Shaping a nanobody to a bacterial glutathione peroxidase

This site on a betaproteobacterial glutathione peroxidase poses a mixed chemical problem. Its loops and short helices present aromatic rings, which can shed water against nonpolar partners, alongside glutamines and backbone groups, which need hydrogen bonds to replace the water they lose. A binder has to accommodate both. Structures and changes in binding are computed here, not measured.

The target sequence: MGRTSRALQMTLQTKAASAAFLLLISSSVLGAQPAEKNSACPALWQKTFPRLQDDKPQDLCQYGGKVALVVNTASYCGFTSQYEGLEKVYARYQAQGLVVLGFPSNDFGQQEPGNSKQIADFCFNTYGVKFPMFAKTSVTGNAANPLFRELAHQTGSTPRWNFHKYLVDRQGKVVGAFHSETTPEDARLIAAIQKALKAP

The starting nanobody: QVQLVESGGGLVQPGGSLRLSCAASRSIANVIYSGWYRQAPGKERESVASHLVKNFIMYADSVKGRFTISRDNAKNTVYLQMNSLKPEDTAVYYCTTGRPGERRQSWGQGTQVTVSS

Predicted structure:
């Protein structure tokens, strides 16, 4: 009995105020809309990459508000066992807002020569990776993709081998870079992830 | 430092077979990668066959069904059996191995394979 009476009162009140309020809000909202759109997705994430298994475009804005560990990967690398550690870190912190983003690259030592199907079979089926993986791309030098170019610019640290890691906070700011030898279980990396997850 | 020495290359007619061997100077029992690359004149070096961790094996599409990678850990040797050879398989073939925790793989100096009538 009280729900219909309240809804009707709110409807009548909003109708009476809507005509004048809409005209004023329209003027103010139009002036602010471009700034609101820019603040909704951090610039770092305003990029699209094909996902590894099927080349479907992935808008990285979906990761806004998450802490991201961004890793360039390779199947033929001495650090390839890090896939297991990366998956454990992902599983442990995913519910707190961590995502791990894997970017296969052949830039170092020709250690990722496979096609997308072979790379996907290795990482998803052989190593049981469940975090997002993207189509093979360049991550260093003049051919570096726009994401890795920006990551290197913000940190002064470009990937020098496979399994280089960047830590991105919830606002899309790069807050750490870790060399390939830094394992996913490394105490410094874990502490940095935990700190980034605690920040609003 | 691991030394890798390839052998078994040579001149062969189209449709023929060769078996390449790669002898390693250290144990290969714990490598995370062993494989074969090839380089034809004027072309980039390309992966041909690879044996990765967890017994995962990759072949280039151009050799799948014709080439077989294998290894014998007791002999520290990696093999490439090449059947139904084509002129397009003419290249220098390089053996490579990768060890846990190391950035660069080790490379052999290569063995020439020439497929010609």
């Amino acid at each position: 009995m009280g729900r219909t009476s309240r809804a009707l009162q709110m409807t009548l009140q909003t109708k009476a105020a809507s005509a004048a309020f809409l005209l004023l809000i329209s003027s103010s909202v139009l002036g602010a809309q471009p700034a609101e759109k820019n603040s909704a997705c951090p610039a770092l994430w305003q990029k699209t990459f094909p996902r590894l298994q099927d080349d479907k475009p992935q808008d990285l804005c979906q990761y806004g508000g998450k802490v991201a560990l961004v890793v360039n990967t390779a199947s033929y690398c001495g650090f390839t066992s890090q896939y297991e550690g990366l998956e454990k870190v992902y599983a442990r912190y995913q519910a707190q807002g961590l995502v791990v983003l894997g970017f296969p690259s052949n830039d170092f030592g020709q250690q990722e020569p496979g096609n997308s199907k072979q790379i996907a079979d290795f990482c998803f089926n052989t190593y049981g990776v469940k975090f997002p993986m993207f189509a093979k791309t360049s991550v260093t030098g003049n051919a570096a993709n726009p994401l890795f170019r920006e990551l290197a610019h913000q940190t002064g640290s470009t990937p020098r081998w496979n399994f280089h890691k960047y830590l991105v906070d919830r606002q899309g700011k790069v807050v750490g870079a870790f060399h390939s030898e830094t394992t996913p279980e490394d105490a410094r990396l874990i502490a940095a992830i935990q700190k980034a997850l605690k920040a609003p | 430092q691991v030394q890798l020495v390839e052998s078994g290359g040579g001149l062969v007619q189209p449709g023929g077979s060769l078996r390449l061997s790669c002898a390693a100077s250290r144990s290969i029992a714990n490598v995370i990668y062993s494989g074969w690359y090839r380089q034809a004149p004027g072309k980039e070096r390309e992966s041909v066959a690879s044996h990765l961790v967890k017994n995962f094996i990759m072949y280039a599409d151009s050799v799948k069904g014709r080439f077989t990678i294998s290894r014998d850990n007791a002999k520290n040797t990696v093999y490439l059996q090449m059947n139904s050879l084509k002129p397009e398989d003419t290249a220098v073939y390089y053996c490579t191995t990768g060890r846990p925790g190391e950035r660069r793989q080790s490379w052999g100096q290569g063995t020439q394979v020439t497929v010609s009538s």

Residues are numbered sequentially along each chain, without an antibody numbering scheme. All mutations are in the binder, and each trial is made on the running best, initially the starting design.

The first trial combines L52Y in CDR2 with R104H in CDR3. Against the target, this variant is predicted to perform far worse than the running best. The binder's L52 rests on the target's Y76 and F122. Tyrosine reaches further, hydrogen bonding to the target's T80 and the backbone of S75 and C77, but binder residues Y37 and V53 lose their packing on Y76 and F122, respectively. H104 lies against the target's W161, as arginine does. The larger ring at 52 may displace its neighbours, though this pair alone cannot assign blame.

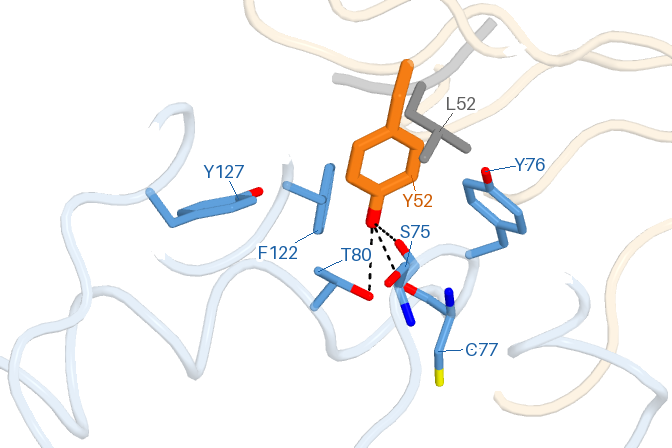
L52Y near the target's S75, Y76, C77, T80 and F122, with the old side chain gray, the new one orange and target residues blue. Here and below, any dashes link polar atoms that lie close in one sampled model; the text follows the consensus of the predictions, so the two can differ.

R104H alone makes for an essentially unchanged binder in the prediction and is not kept. Histidine preserves the packing on the target's W161, and framework residue R45 gains a backbone hydrogen bond to the target's Q110. Either flat side chain seems to suit the tryptophan, which points to L52Y as the likely cause of the previous loss.

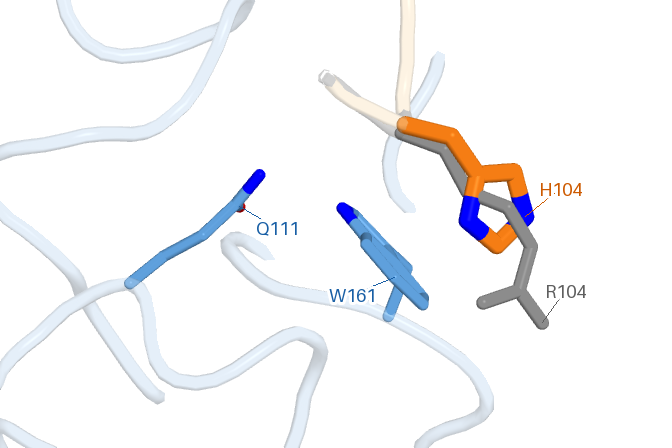
R104H beside the target's Q111 and W161.

With G98N and G101N together in CDR3, predicted binding improves, and this variant becomes the running best. The binder's G98 has no steady target contact, whereas N98 hydrogen bonds to the backbone of the target's Y76. Position 101 keeps its backbone-to-backbone bond with the target's G78. A short amide is well suited to reaching an exposed main chain, but this trial does not separate the two mutations.

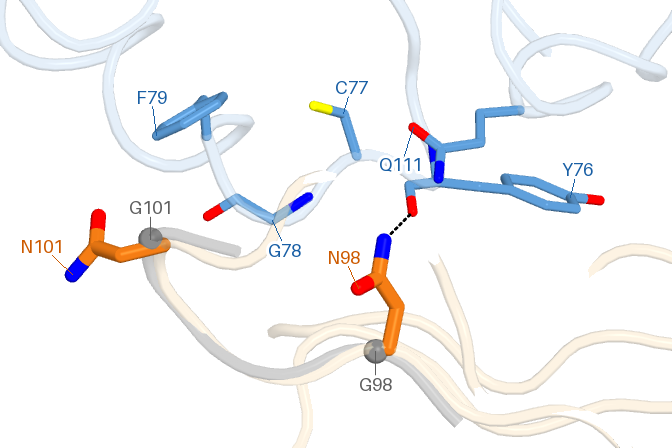
G98N and G101N near the target's Y76, C77, G78 and F79.

The CDR3 variant Q105D is expected to perform far worse than the running best. Glutamine packs against the target's Q111 and hydrogen bonds to both that residue and the backbone of G109. Aspartate retains only the bond to Q111, and the binder's R104 comes away from the target's W161. A shorter, charged side chain probably covers this surface poorly and costs more to strip of water.

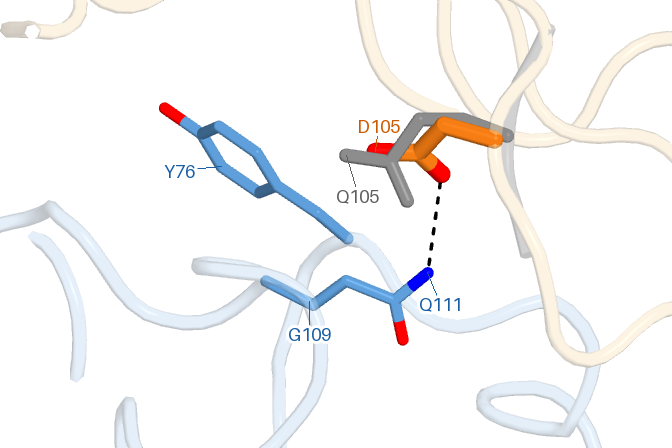
Q105D with the target's Y76, G109 and Q111.

Pairing Y33E in CDR1 with N101K in CDR3 makes for a far worse predicted binder. The nanobody adopts a different pose. Position 33 leaves the target's Y76 to form a salt bridge with R188, while position 101 loses its bond to G78 and only grazes the target's R160. Either new charge could be responsible, and the salt bridge evidently does not compensate for the original arrangement.

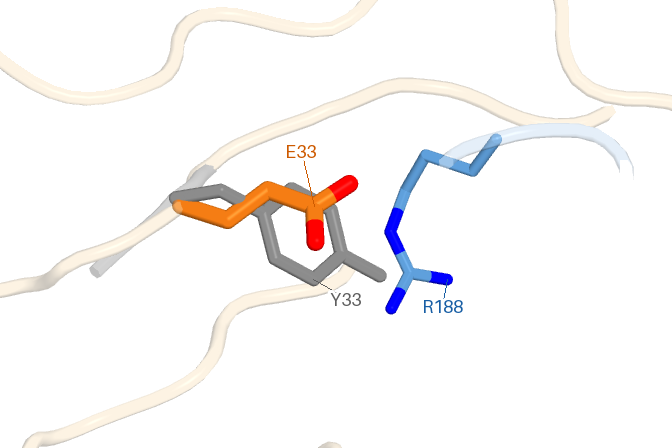
Y33E and the target's R188, with the earlier binder overlaid on the variant's pose.

For Y59L in CDR2, computed binding stays about level, so tyrosine remains. Both residues hydrogen bond to the target's Q118 through their backbone. Such a bond can survive a change of side chain, which likely explains the tolerance.

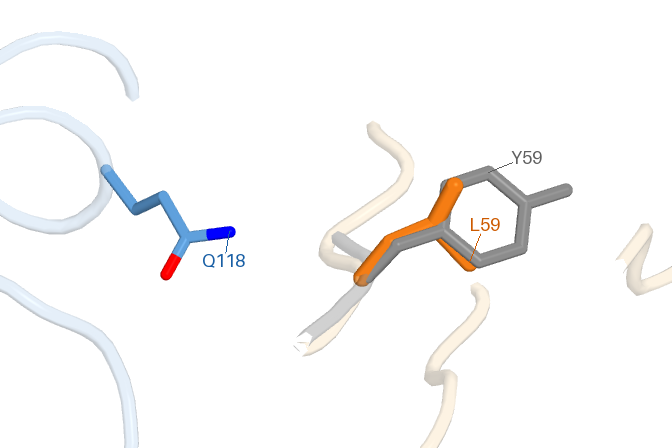
Y59L beside the target's Q118.

The CDR1 variant I32V is predicted to outperform the running best and takes its place. Valine packs on the target's G78 just as isoleucine does, with one carbon fewer. The smaller branched residue may sit more comfortably against this loop, but the contacts do not explain the gain.

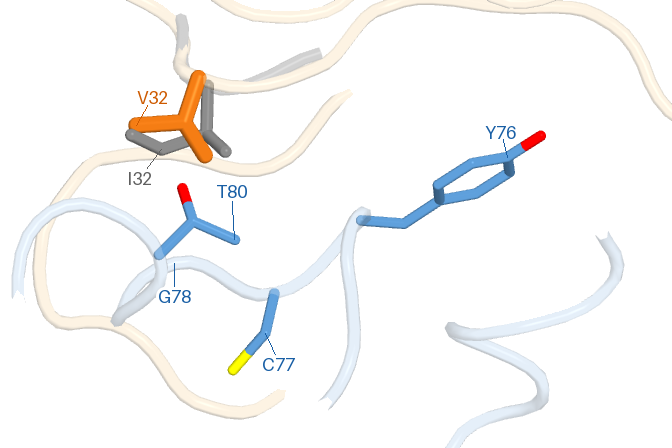
I32V near the target's Y76, C77, G78 and T80.

Y33M, at the next position, makes for a better binder in the model and is carried forward. Methionine takes over the tyrosine's packing on the target's Y76. Elsewhere, the binder's R45 gains backbone and side-chain hydrogen bonds to the target's Q110, while the binder's Q105 loses its bond to the backbone of G109. A flexible, nonpolar chain may fit around the target's ring more easily and let the framework settle closer.

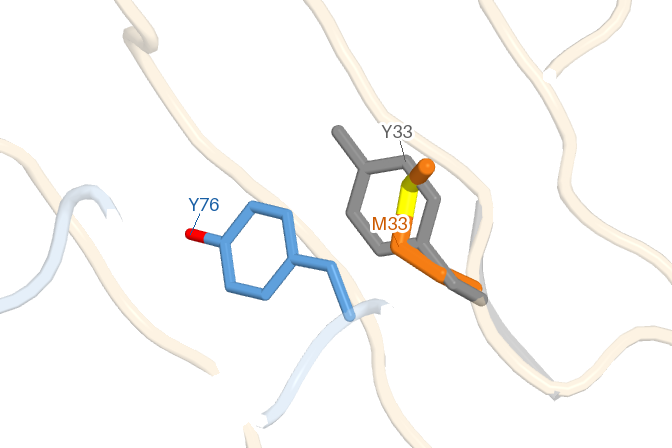
Y33M against the target's Y76.

Restoring glycine with N101G leaves predicted binding about where it is, and the running best keeps N101. The backbone bond to the target's G78 persists with either residue. Since the asparagine side chain appears dispensable, the earlier gain from the asparagine pair probably comes from G98N.

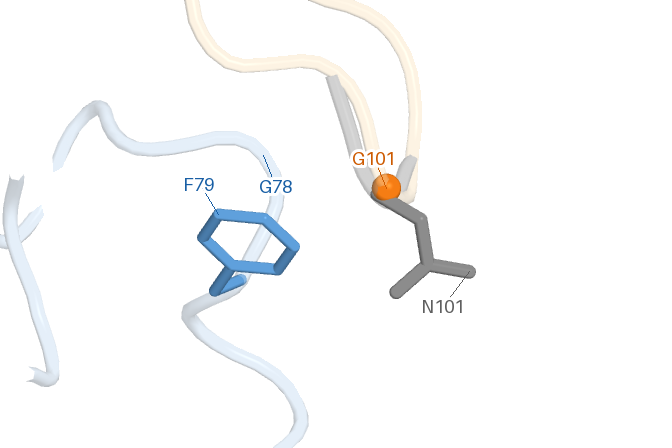
N101G beside the target's G78 and F79.

The CDR3 variant R99E is modelled to perform on par with the running best and is set aside. Arginine and glutamate alike only brush the target's G78, so the charge reversal probably occurs mostly in solvent. The binder's R103 loses its backbone bonds to the target's Q111 and W161 without an evident penalty.

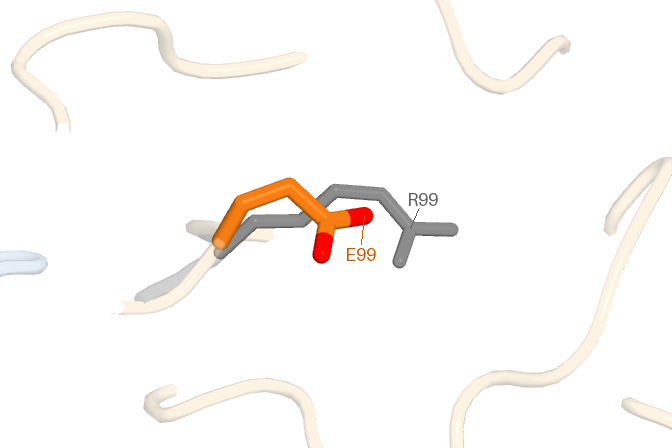
R99E, with no target residue near enough to be drawn.

K54Y in CDR2 makes for a comparable predicted binder, and lysine stays. Both side chains pack on the target's T126 and Y127. Lysine's hydrocarbon stem and tyrosine's ring apparently cover this helical surface similarly well, so a positive charge seems unnecessary.

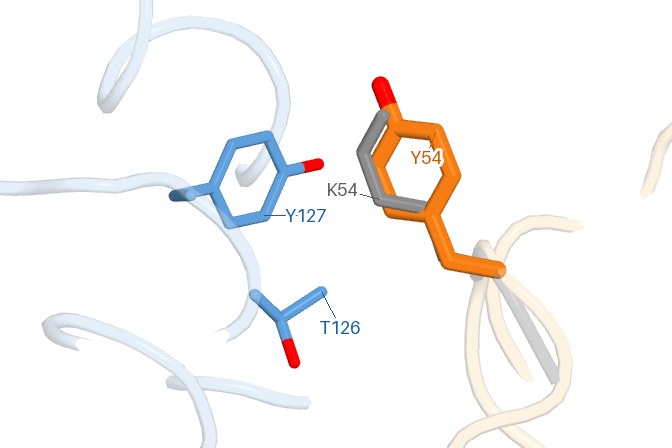
K54Y against the target's T126 and Y127.

With M58W in CDR2 and N101V in CDR3, computed binding falls sharply. The binder's M58 packs on the target's Y76 and Q118, and tryptophan extends this to S75, G114, I119 and F122. V101 keeps the backbone bond to the target's G78 and adds packing on F79. However, the binder's R103 loses F79, and its R45 loses the backbone bond to the target's Q110. The added bulk may crowd out established interactions, although neither mutation is tested alone.

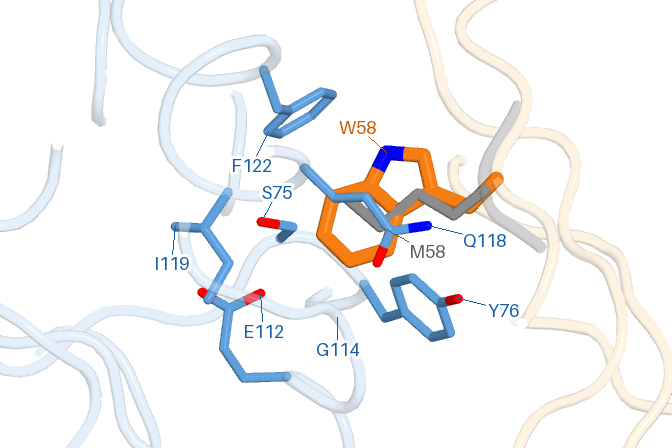
M58W among the target's S75, Y76, G114, Q118, I119 and F122.

The Y59D variant is expected to perform about as well as the running best, which stays unchanged. The backbone bond to the target's Q118 again survives. Aromatic, aliphatic and acidic residues all serve here, strengthening the inference that the main chain does the work.

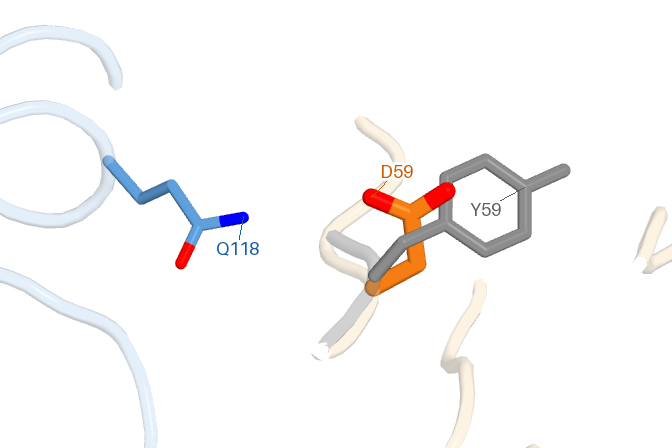
Y59D beside the target's Q118.

F56G in CDR2 makes for a worse binder in the prediction. Phenylalanine packs on the target's D121 and F122, while glycine has no lasting contact. The binder also loses hydrogen bonds from R45 to the target's Q110 and from S47 to Y76, along with L52's packing on the target's S75. The ring probably both covers the helix and steadies the surrounding interface.

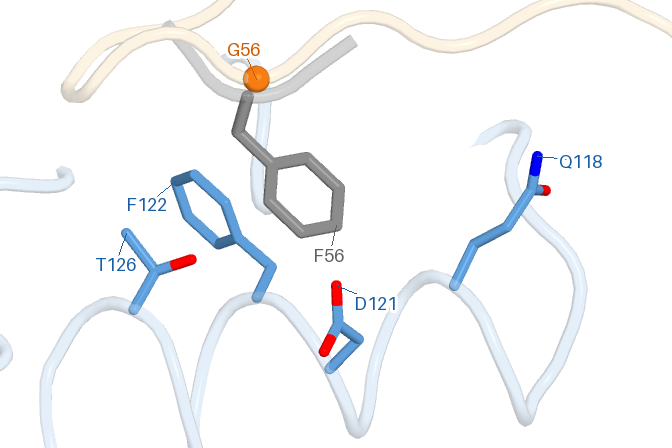
F56G near the target's Q118, D121, F122 and T126.

When M33I is combined with S50W in CDR2, predicted binding drops steeply. Isoleucine keeps methionine's contact with the target's Y76. Serine also packs on that ring, and tryptophan adds a hydrogen bond to it and packing on the target's P113. The binder's F56 gains contact with the target's T126, but framework residues R45 and S47 lose their bonds to Q110 and Y76, respectively. Tryptophan may wedge the framework away, though a contribution from the branched isoleucine cannot be excluded.

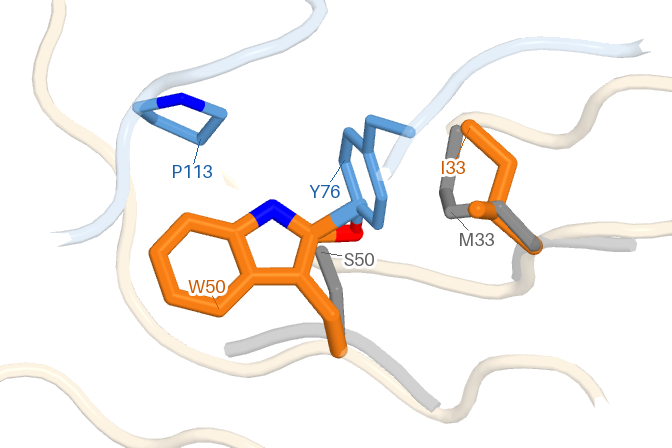
M33I and S50W around the target's Y76 and P113.

The L52E variant is predicted to perform far worse than the running best. Glutamate still meets the target's Y76 and F122 but loses leucine's contact with S75, and the binder's R45 gives up its side-chain bond to the target's Q110. A carboxylate between aromatic rings is likely to be poorly solvated. Taken with the tyrosine result, this suggests that position 52 needs a nonpolar residue of moderate size.

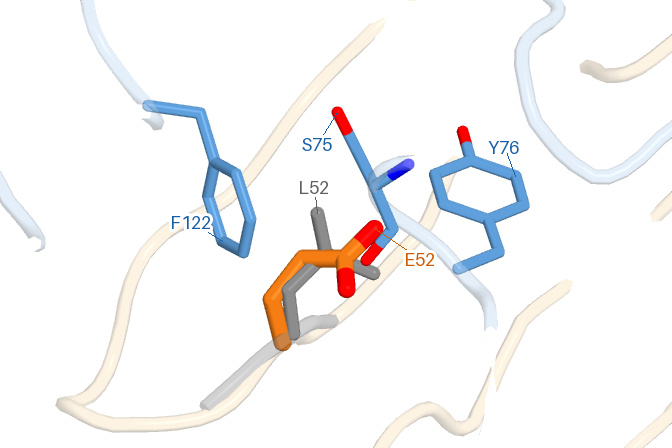
L52E near the target's S75, Y76 and F122.

Q105Y makes for a similar binder in the model and is not adopted. Tyrosine keeps the packing on the target's Q111, adds packing on Y76, and trades the hydrogen bond to Q111 for one to the backbone of Q110. Meanwhile, binder residues Y37 and S47 lose their packing and hydrogen bond, respectively, with the target's Y76, and R103 leaves the target's F79. Gains and losses seem to cancel. Unlike aspartate, both glutamine and tyrosine are neutral and long enough to lie across Q111.

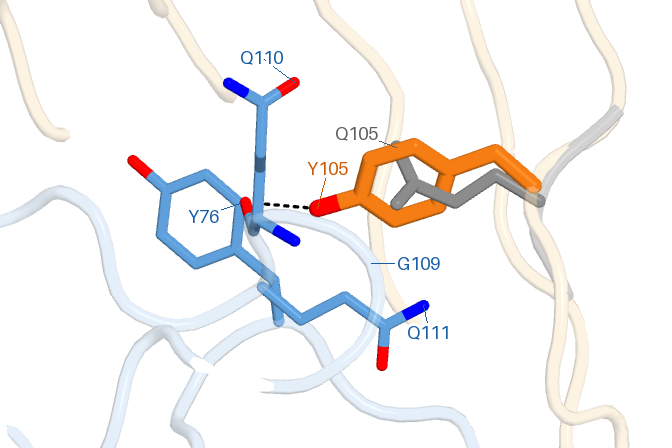
Q105Y among the target's Y76, G109, Q110 and Q111.

The overall best design carries I32V, Y33M, G98N and G101N. It is predicted to bind far better than the starting nanobody, and its interface is modelled with confidence.

The final sequence: QVQLVESGGGLVQPGGSLRLSCAASRSIANVVMSGWYRQAPGKERESVASHLVKNFIMYADSVKGRFTISRDNAKNTVYLQMNSLKPEDTAVYYCTTNRPNERRQSWGQGTQVTVSS

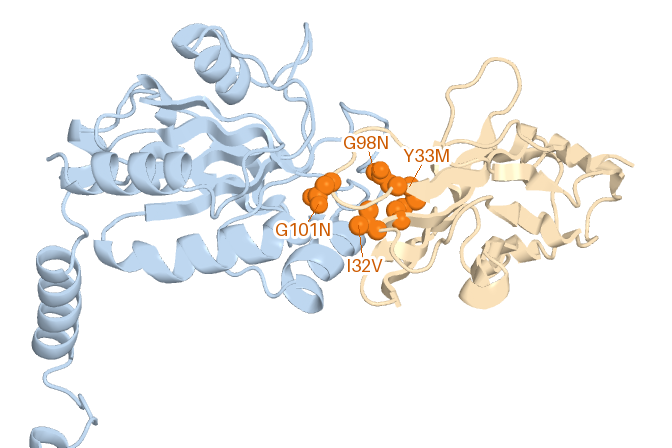
The final complex, with the target pale blue, the binder pale orange and side chains that differ from the start shown as orange spheres.

The predictions favor a binder that closely surrounds the target's Y76, here using M33, Y37, S50, L52 and M58, with hydrogen bonds from S47 to its side chain and N98 to its backbone. Flexible methionine is preferred to tyrosine at binder position 33, valine to isoleucine at 32, and a moderate nonpolar residue at 52. The target's helical patch around F122 and Y127 is covered by binder residues V53, K54 and F56. The ring at 56 is worth keeping, while 54 accepts either lysine or tyrosine.

Around this core, the favored design meets the target's Q110 with Y37 and R45, and Q111 with a long, neutral hydrogen-bonding residue at 105. The binder's R103 packs on the target's F79 and W161 and pairs with E181, while arginine or histidine at 104 also rests on W161. Binder positions 59 and 101 contribute through their backbones, and 99 tolerates either charge.

The predictions argue against acidic residues at 52 and 105 and against removing the side chain at 56. They also discourage, less certainly because the mutations come in pairs, large aromatics at 50, 52 and 58 and new charges at 33 and 101. On this target, added contacts appear to be a poor bargain when they disturb the existing fit around Y76.